# Minibinder variants against molybdopterin biosynthesis protein

The target is molybdopterin biosynthesis protein from the Terrabacteria group, possibly one domain of it.

Target sequence: MATMPSIDEWLREAKQDPGFRNCGMYLVHNGTVRETPKAQARGIETDGVAADEKVGGMHFDYDEQRVQAAVEEARALPGIEYVRVWLNRGELELGDDIMLVLIGGDIRPRVIDALQSLVGTIKNECVSEVEKPA

Starting binder: GQEQIGRIYIEEDDRYYDVYYDAEYEFYYIYYVDSDGNNHIEIYPADSPDYAEQIAELKGVASEVFN

All structures and binding effects described here come from computation, and none has been measured.

## I41M

I41M is predicted to be very harmful. The binder's I41, on strand 4, pairs its backbone with target V28 and rests its side chain against the same residue. With methionine there is no reliable bound pose, which suggests that a long, flexible side chain suits this spot poorly.

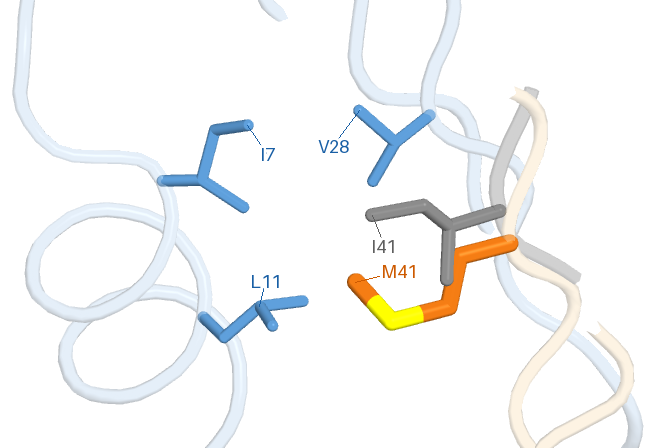
I41M laid onto the earlier pose, with the old side chain in gray, the new one in orange, and target I7, L11 and V28 in blue. In every panel, a dashed line is a polar contact in that particular model; only those that persist from model to model count as bonds in the text.

## Y32E, I41L and Y44T

Predicted binding is much weaker with Y32E, I41L and Y44T. In the starting binder, Y32 grazes target R108 and I112, I41 lies against V28, and Y44 covers M25. The mutant cannot be placed with confidence. Lost nonpolar packing is plausible, but no single edit can be blamed.

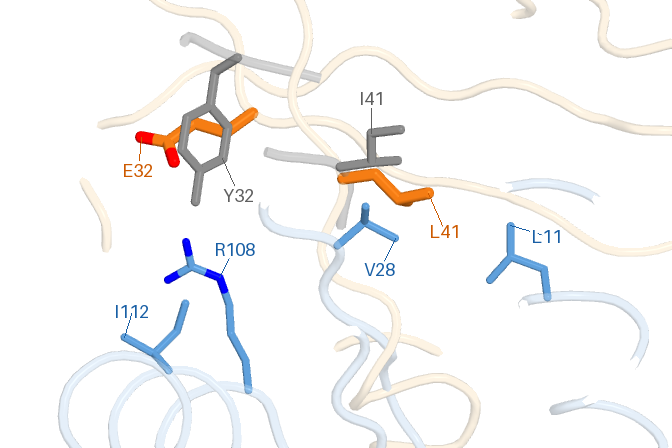
I41L and Y32E laid onto the earlier pose, near target L11, V28, R108 and I112.

## E42L

E42L is predicted to be harmless but no help, so it is not kept. The binder's E42 touches target M25 and forms a salt bridge with R108. Leucine gives up R108 and sits against M25 and L27, while binder I10 and D13 also lose R108. New hydrophobic contact may offset the lost charge pairs.

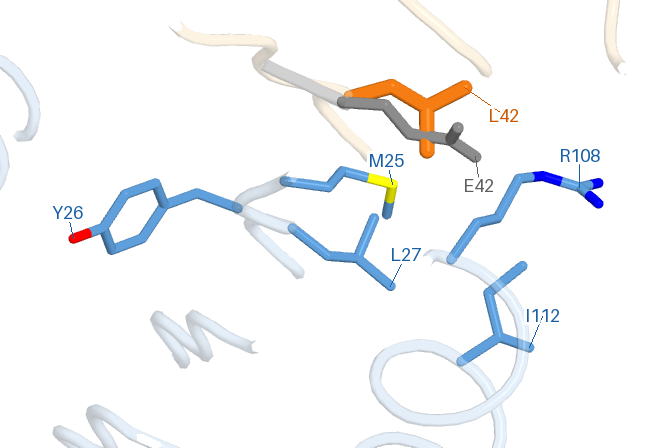
E42L with target M25, Y26, L27, R108 and I112.

## Y44L

Y44L is predicted to weaken binding. The binder's tyrosine lies against target M25, whereas leucine only brushes G24. Binder P45 gains contact with G24, but that apparently cannot replace a broad ring against methionine.

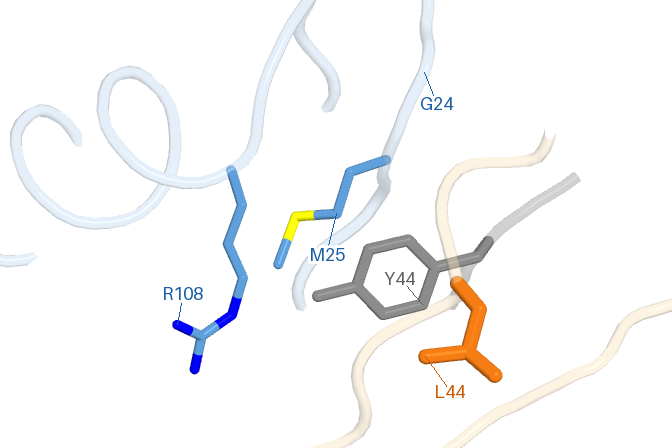
Y44L with target G24, M25 and R108.

## N38T

N38T is predicted to stabilize the complex, making this mutant the best design so far. The binder's N38 touches target H29, and threonine reaches both H29 and N30. Elsewhere, binder Y29 meets target L11, while binder N39 loses a hydrogen bond to N30. Threonine's preference for strands may contribute to the gain.

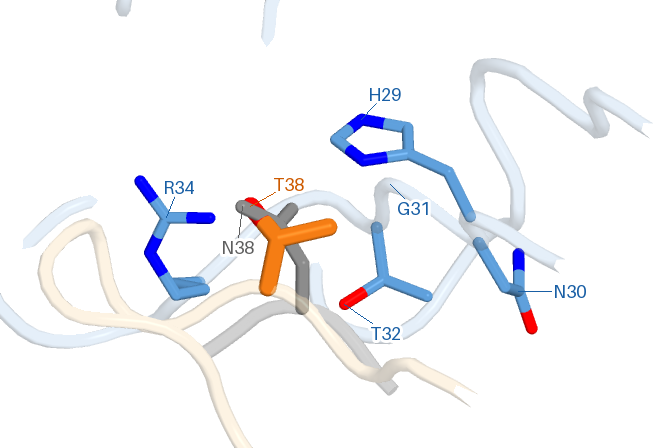
N38T with target H29, N30, G31, T32 and R34.

## I10R, Y25E and I41V

Together, I10R, Y25E and I41V are predicted to destabilize the complex severely. Beforehand, binder I10 touches target R108, Y25 hydrogen bonds with R12 and K15, and I41 pairs with V28. No dependable pose remains. Arginine might repel R108, and valine offers less packing surface, but these effects cannot be separated.

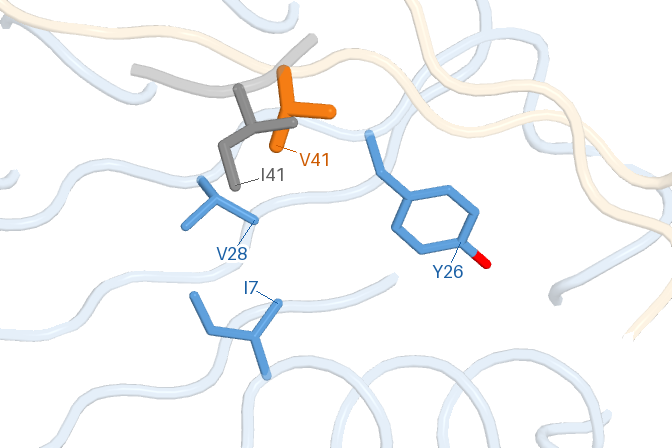
I41V laid onto the earlier pose, near target I7, Y26 and V28.

## H40M

Predicted binding is stronger with H40M, which joins N38T in the best design so far. The binder's histidine lies against target L27 and H29 and hydrogen bonds to H29. Methionine keeps both neighbors without that bond, so nonpolar fit seems to matter more here.

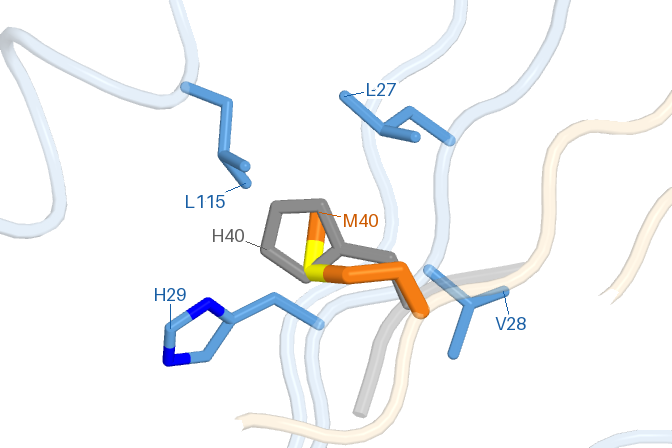
H40M with target L27, V28, H29 and L115.

## A52E

A52E is predicted to weaken binding sharply. The binder's A52, in helix 1, has no lasting contact with the target, yet the mutant has no reliable pose. The contacts do not explain this, though a larger, charged residue might disturb the binder's own fold.

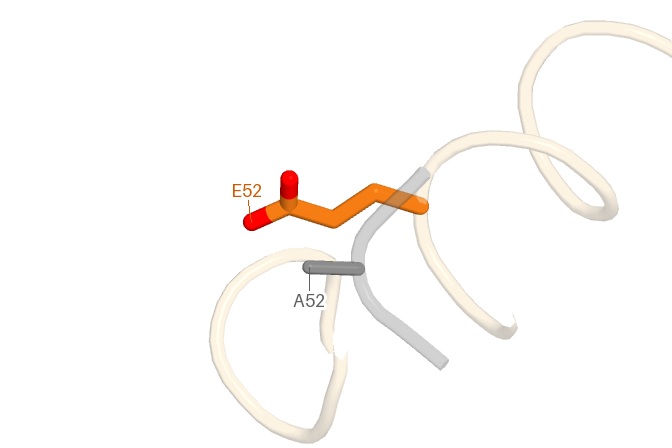
A52E, with no target residue close enough to draw.

## N39D, M40E and E42Q

Combining N39D, M40E and E42Q is predicted to be very harmful. In the best design so far, binder N39 pairs with the backbone of target N30, M40 covers L27 and H29, and E42 forms a salt bridge with R108. Each edit changes a charge on the pairing strand, and the mutant finds no convincing placement.

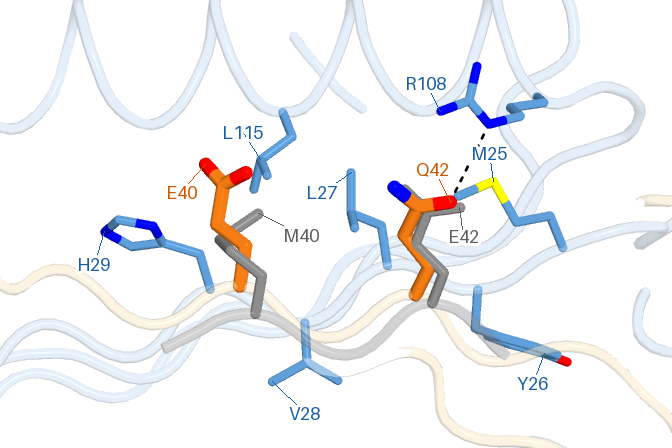
E42Q and M40E with target residues including M25, L27, H29 and R108.

## D13N

D13N leaves predicted binding about the same and is not carried forward. The binder's D13 forms a salt bridge with target R108, which asparagine only grazes. Binder Y51 gains contact with R108 as I10 loses it. This loop's charge pair therefore looks dispensable.

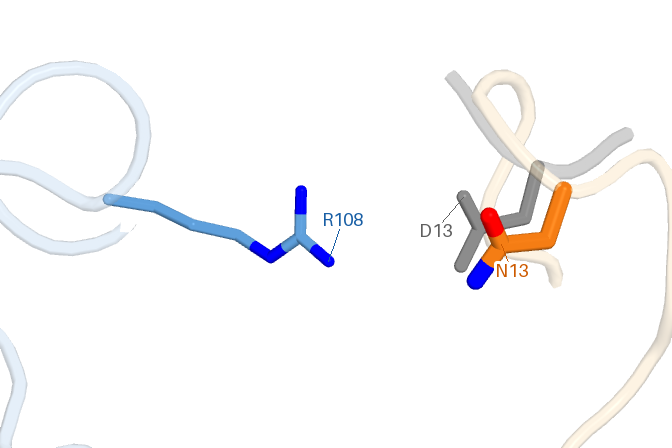
D13N with target R108.

## M40E

On its own, M40E is predicted to destabilize the complex greatly. The binder's methionine rests on target L27 and H29, and glutamate leaves no trustworthy pose, probably because burying a charge beside leucine is costly. This edit could be enough to explain the result with N39D and E42Q, although it does not show those two to be harmless.

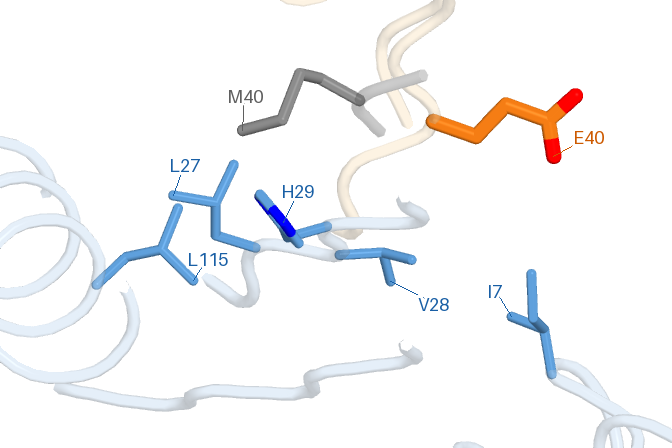
M40E laid onto the earlier pose, near target L27, V28, H29 and L115.

## T38N and D50A

The pair T38N and D50A is predicted to be helpful, and both edits are kept. Binder position 38 returns to asparagine, keeping target H29 but losing N30. The binder's D50 touches target I107 and R108 and hydrogen bonds to the R108 backbone, while alanine merely skims G24.

These losses do not explain the gain. Since threonine was favored at 38 earlier, D50A is the likelier cause, perhaps by removing a partly buried charge, but it is not tested alone.

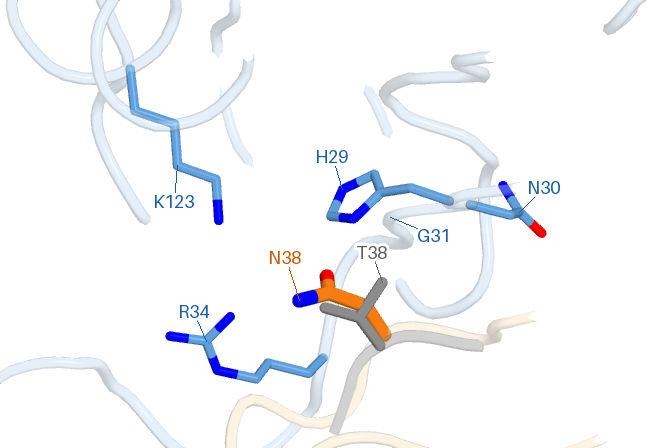
T38N with target H29, N30, G31, R34 and K123.

## D13I, Y25E and Y51F

D13I, Y25E and Y51F are predicted to strengthen binding, and all three enter the best design so far. At binder position 25, glutamate gives up tyrosine's packing against target D8 and R12, keeps the backbone hydrogen bond to K15, and adds a salt bridge with that lysine.

Binder positions 13 and 51 lose their contacts with target R108, while binder Y44 and Q54 gain hydrogen bonds to it. Binder N39 also regains its extra bond to target N30. The new charge pair is an appealing explanation, but the credit belongs to the group.

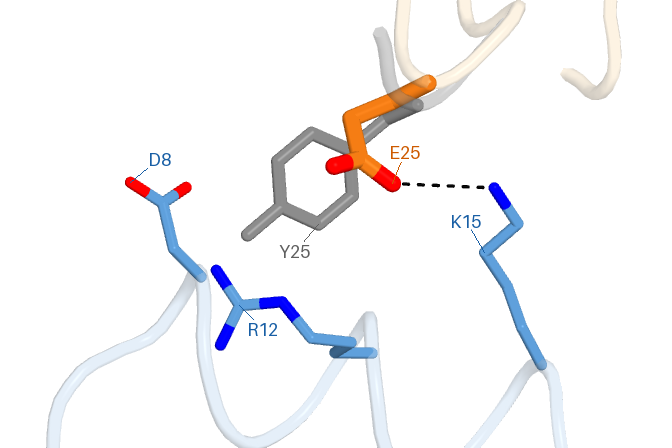
Y25E with target D8, R12 and K15.

## I41F

With I41F, predicted binding is weaker. The binder's phenylalanine preserves isoleucine's backbone pairing and packing with target V28 and also reaches I7. The contacts alone do not account for the loss; the ring may fit less comfortably than a compact, branched side chain.

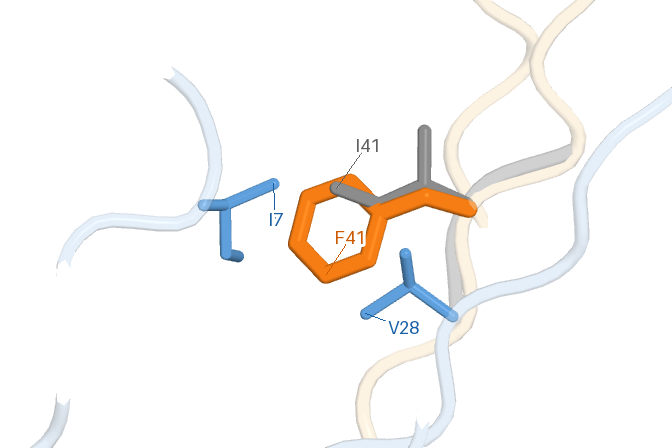
I41F with target I7 and V28.

## N39Q, M40H and Y44V

The mutant carrying N39Q, M40H and Y44V is predicted to bind far more weakly. Before the edits, binder N39 hydrogen bonds with target N30, M40 covers L27 and H29, and Y44 engages M25 and R108. Afterward the pose is uncertain. Undoing H40M and removing the ring at 44 both run against earlier single-edit results, while the role of N39Q is unknown.

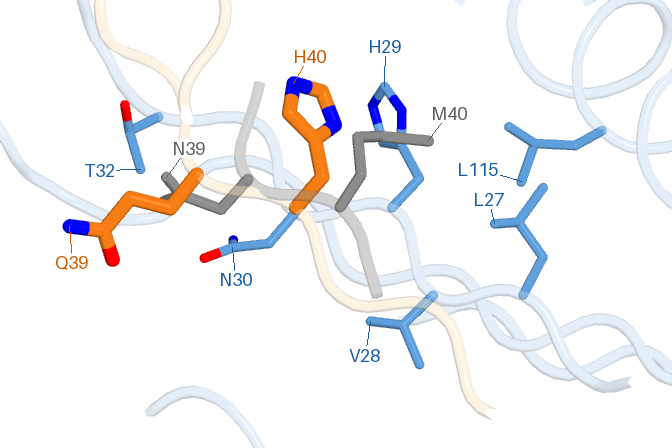
M40H and N39Q laid onto the earlier pose, near target L27, H29, N30 and T32.

## F27S, N38G and I41R

F27S, N38G and I41R together are predicted to be very harmful. The binder's F27 rests against target K15 and F20, but serine barely reaches K15. Glycine at 38 trades packing on target H29 for glancing contact with H29 and N30. Binder R41 keeps the backbone bond to target V28 but loses the packing there, instead touching I7 and forming a salt bridge with D8. That new charge pair apparently cannot make up for the combined losses.

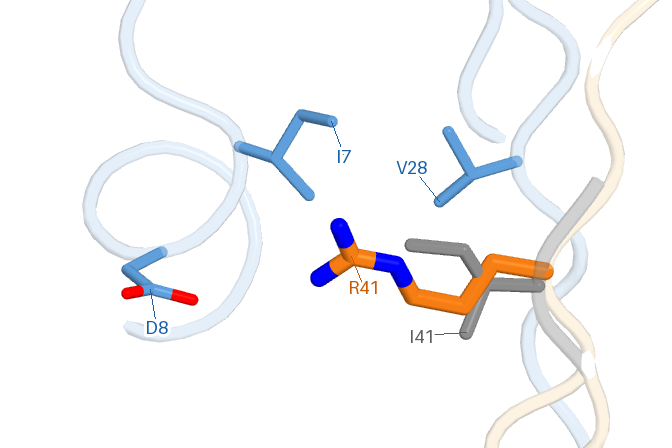
I41R with target I7, D8 and V28.

## The final design and what the target wants

The best design overall carries D13I, Y25E, H40M, D50A and Y51F. Its predicted binding is much stronger than that of the starting binder, and its interface is modelled with confidence.

Final binder: GQEQIGRIYIEEIDRYYDVYYDAEEEFYYIYYVDSDGNNMIEIYPADSPAFAEQIAELKGVASEVFN

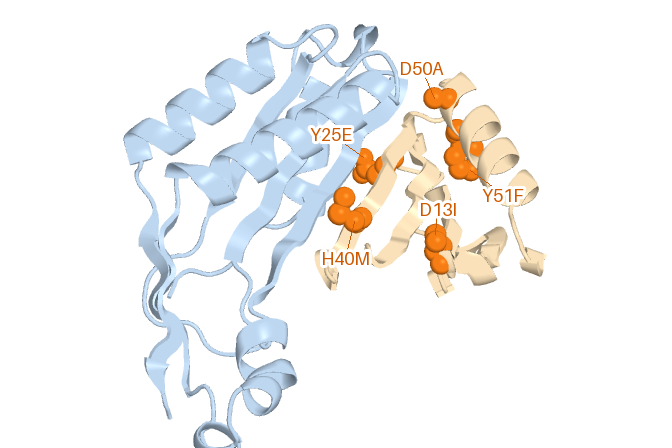
The final complex, with the target in pale blue, the binder in pale orange, and side chains that differ from the start as orange spheres.

The predictions favor a binder strand whose N39, I41 and I43 pair with the backbone of target N30, V28 and Y26. Isoleucine is preferred at binder position 41, where methionine and phenylalanine each do worse alone. Position 40 favors nonpolar methionine against target L27 and H29, and position 44 favors tyrosine against M25 and R108. Position 42 accepts either glutamate or leucine.

Around that strand, the favored binder places aromatic F27 against target K15 and F20, acidic E25 beside K15, polar Q54 at R108, and a small alanine at position 50, though none of these is tested alone. The predictions argue against glutamate at binder positions 40 and 52, against losing the ring at 44, and against replacing I41, even with a residue that reaches more of the target.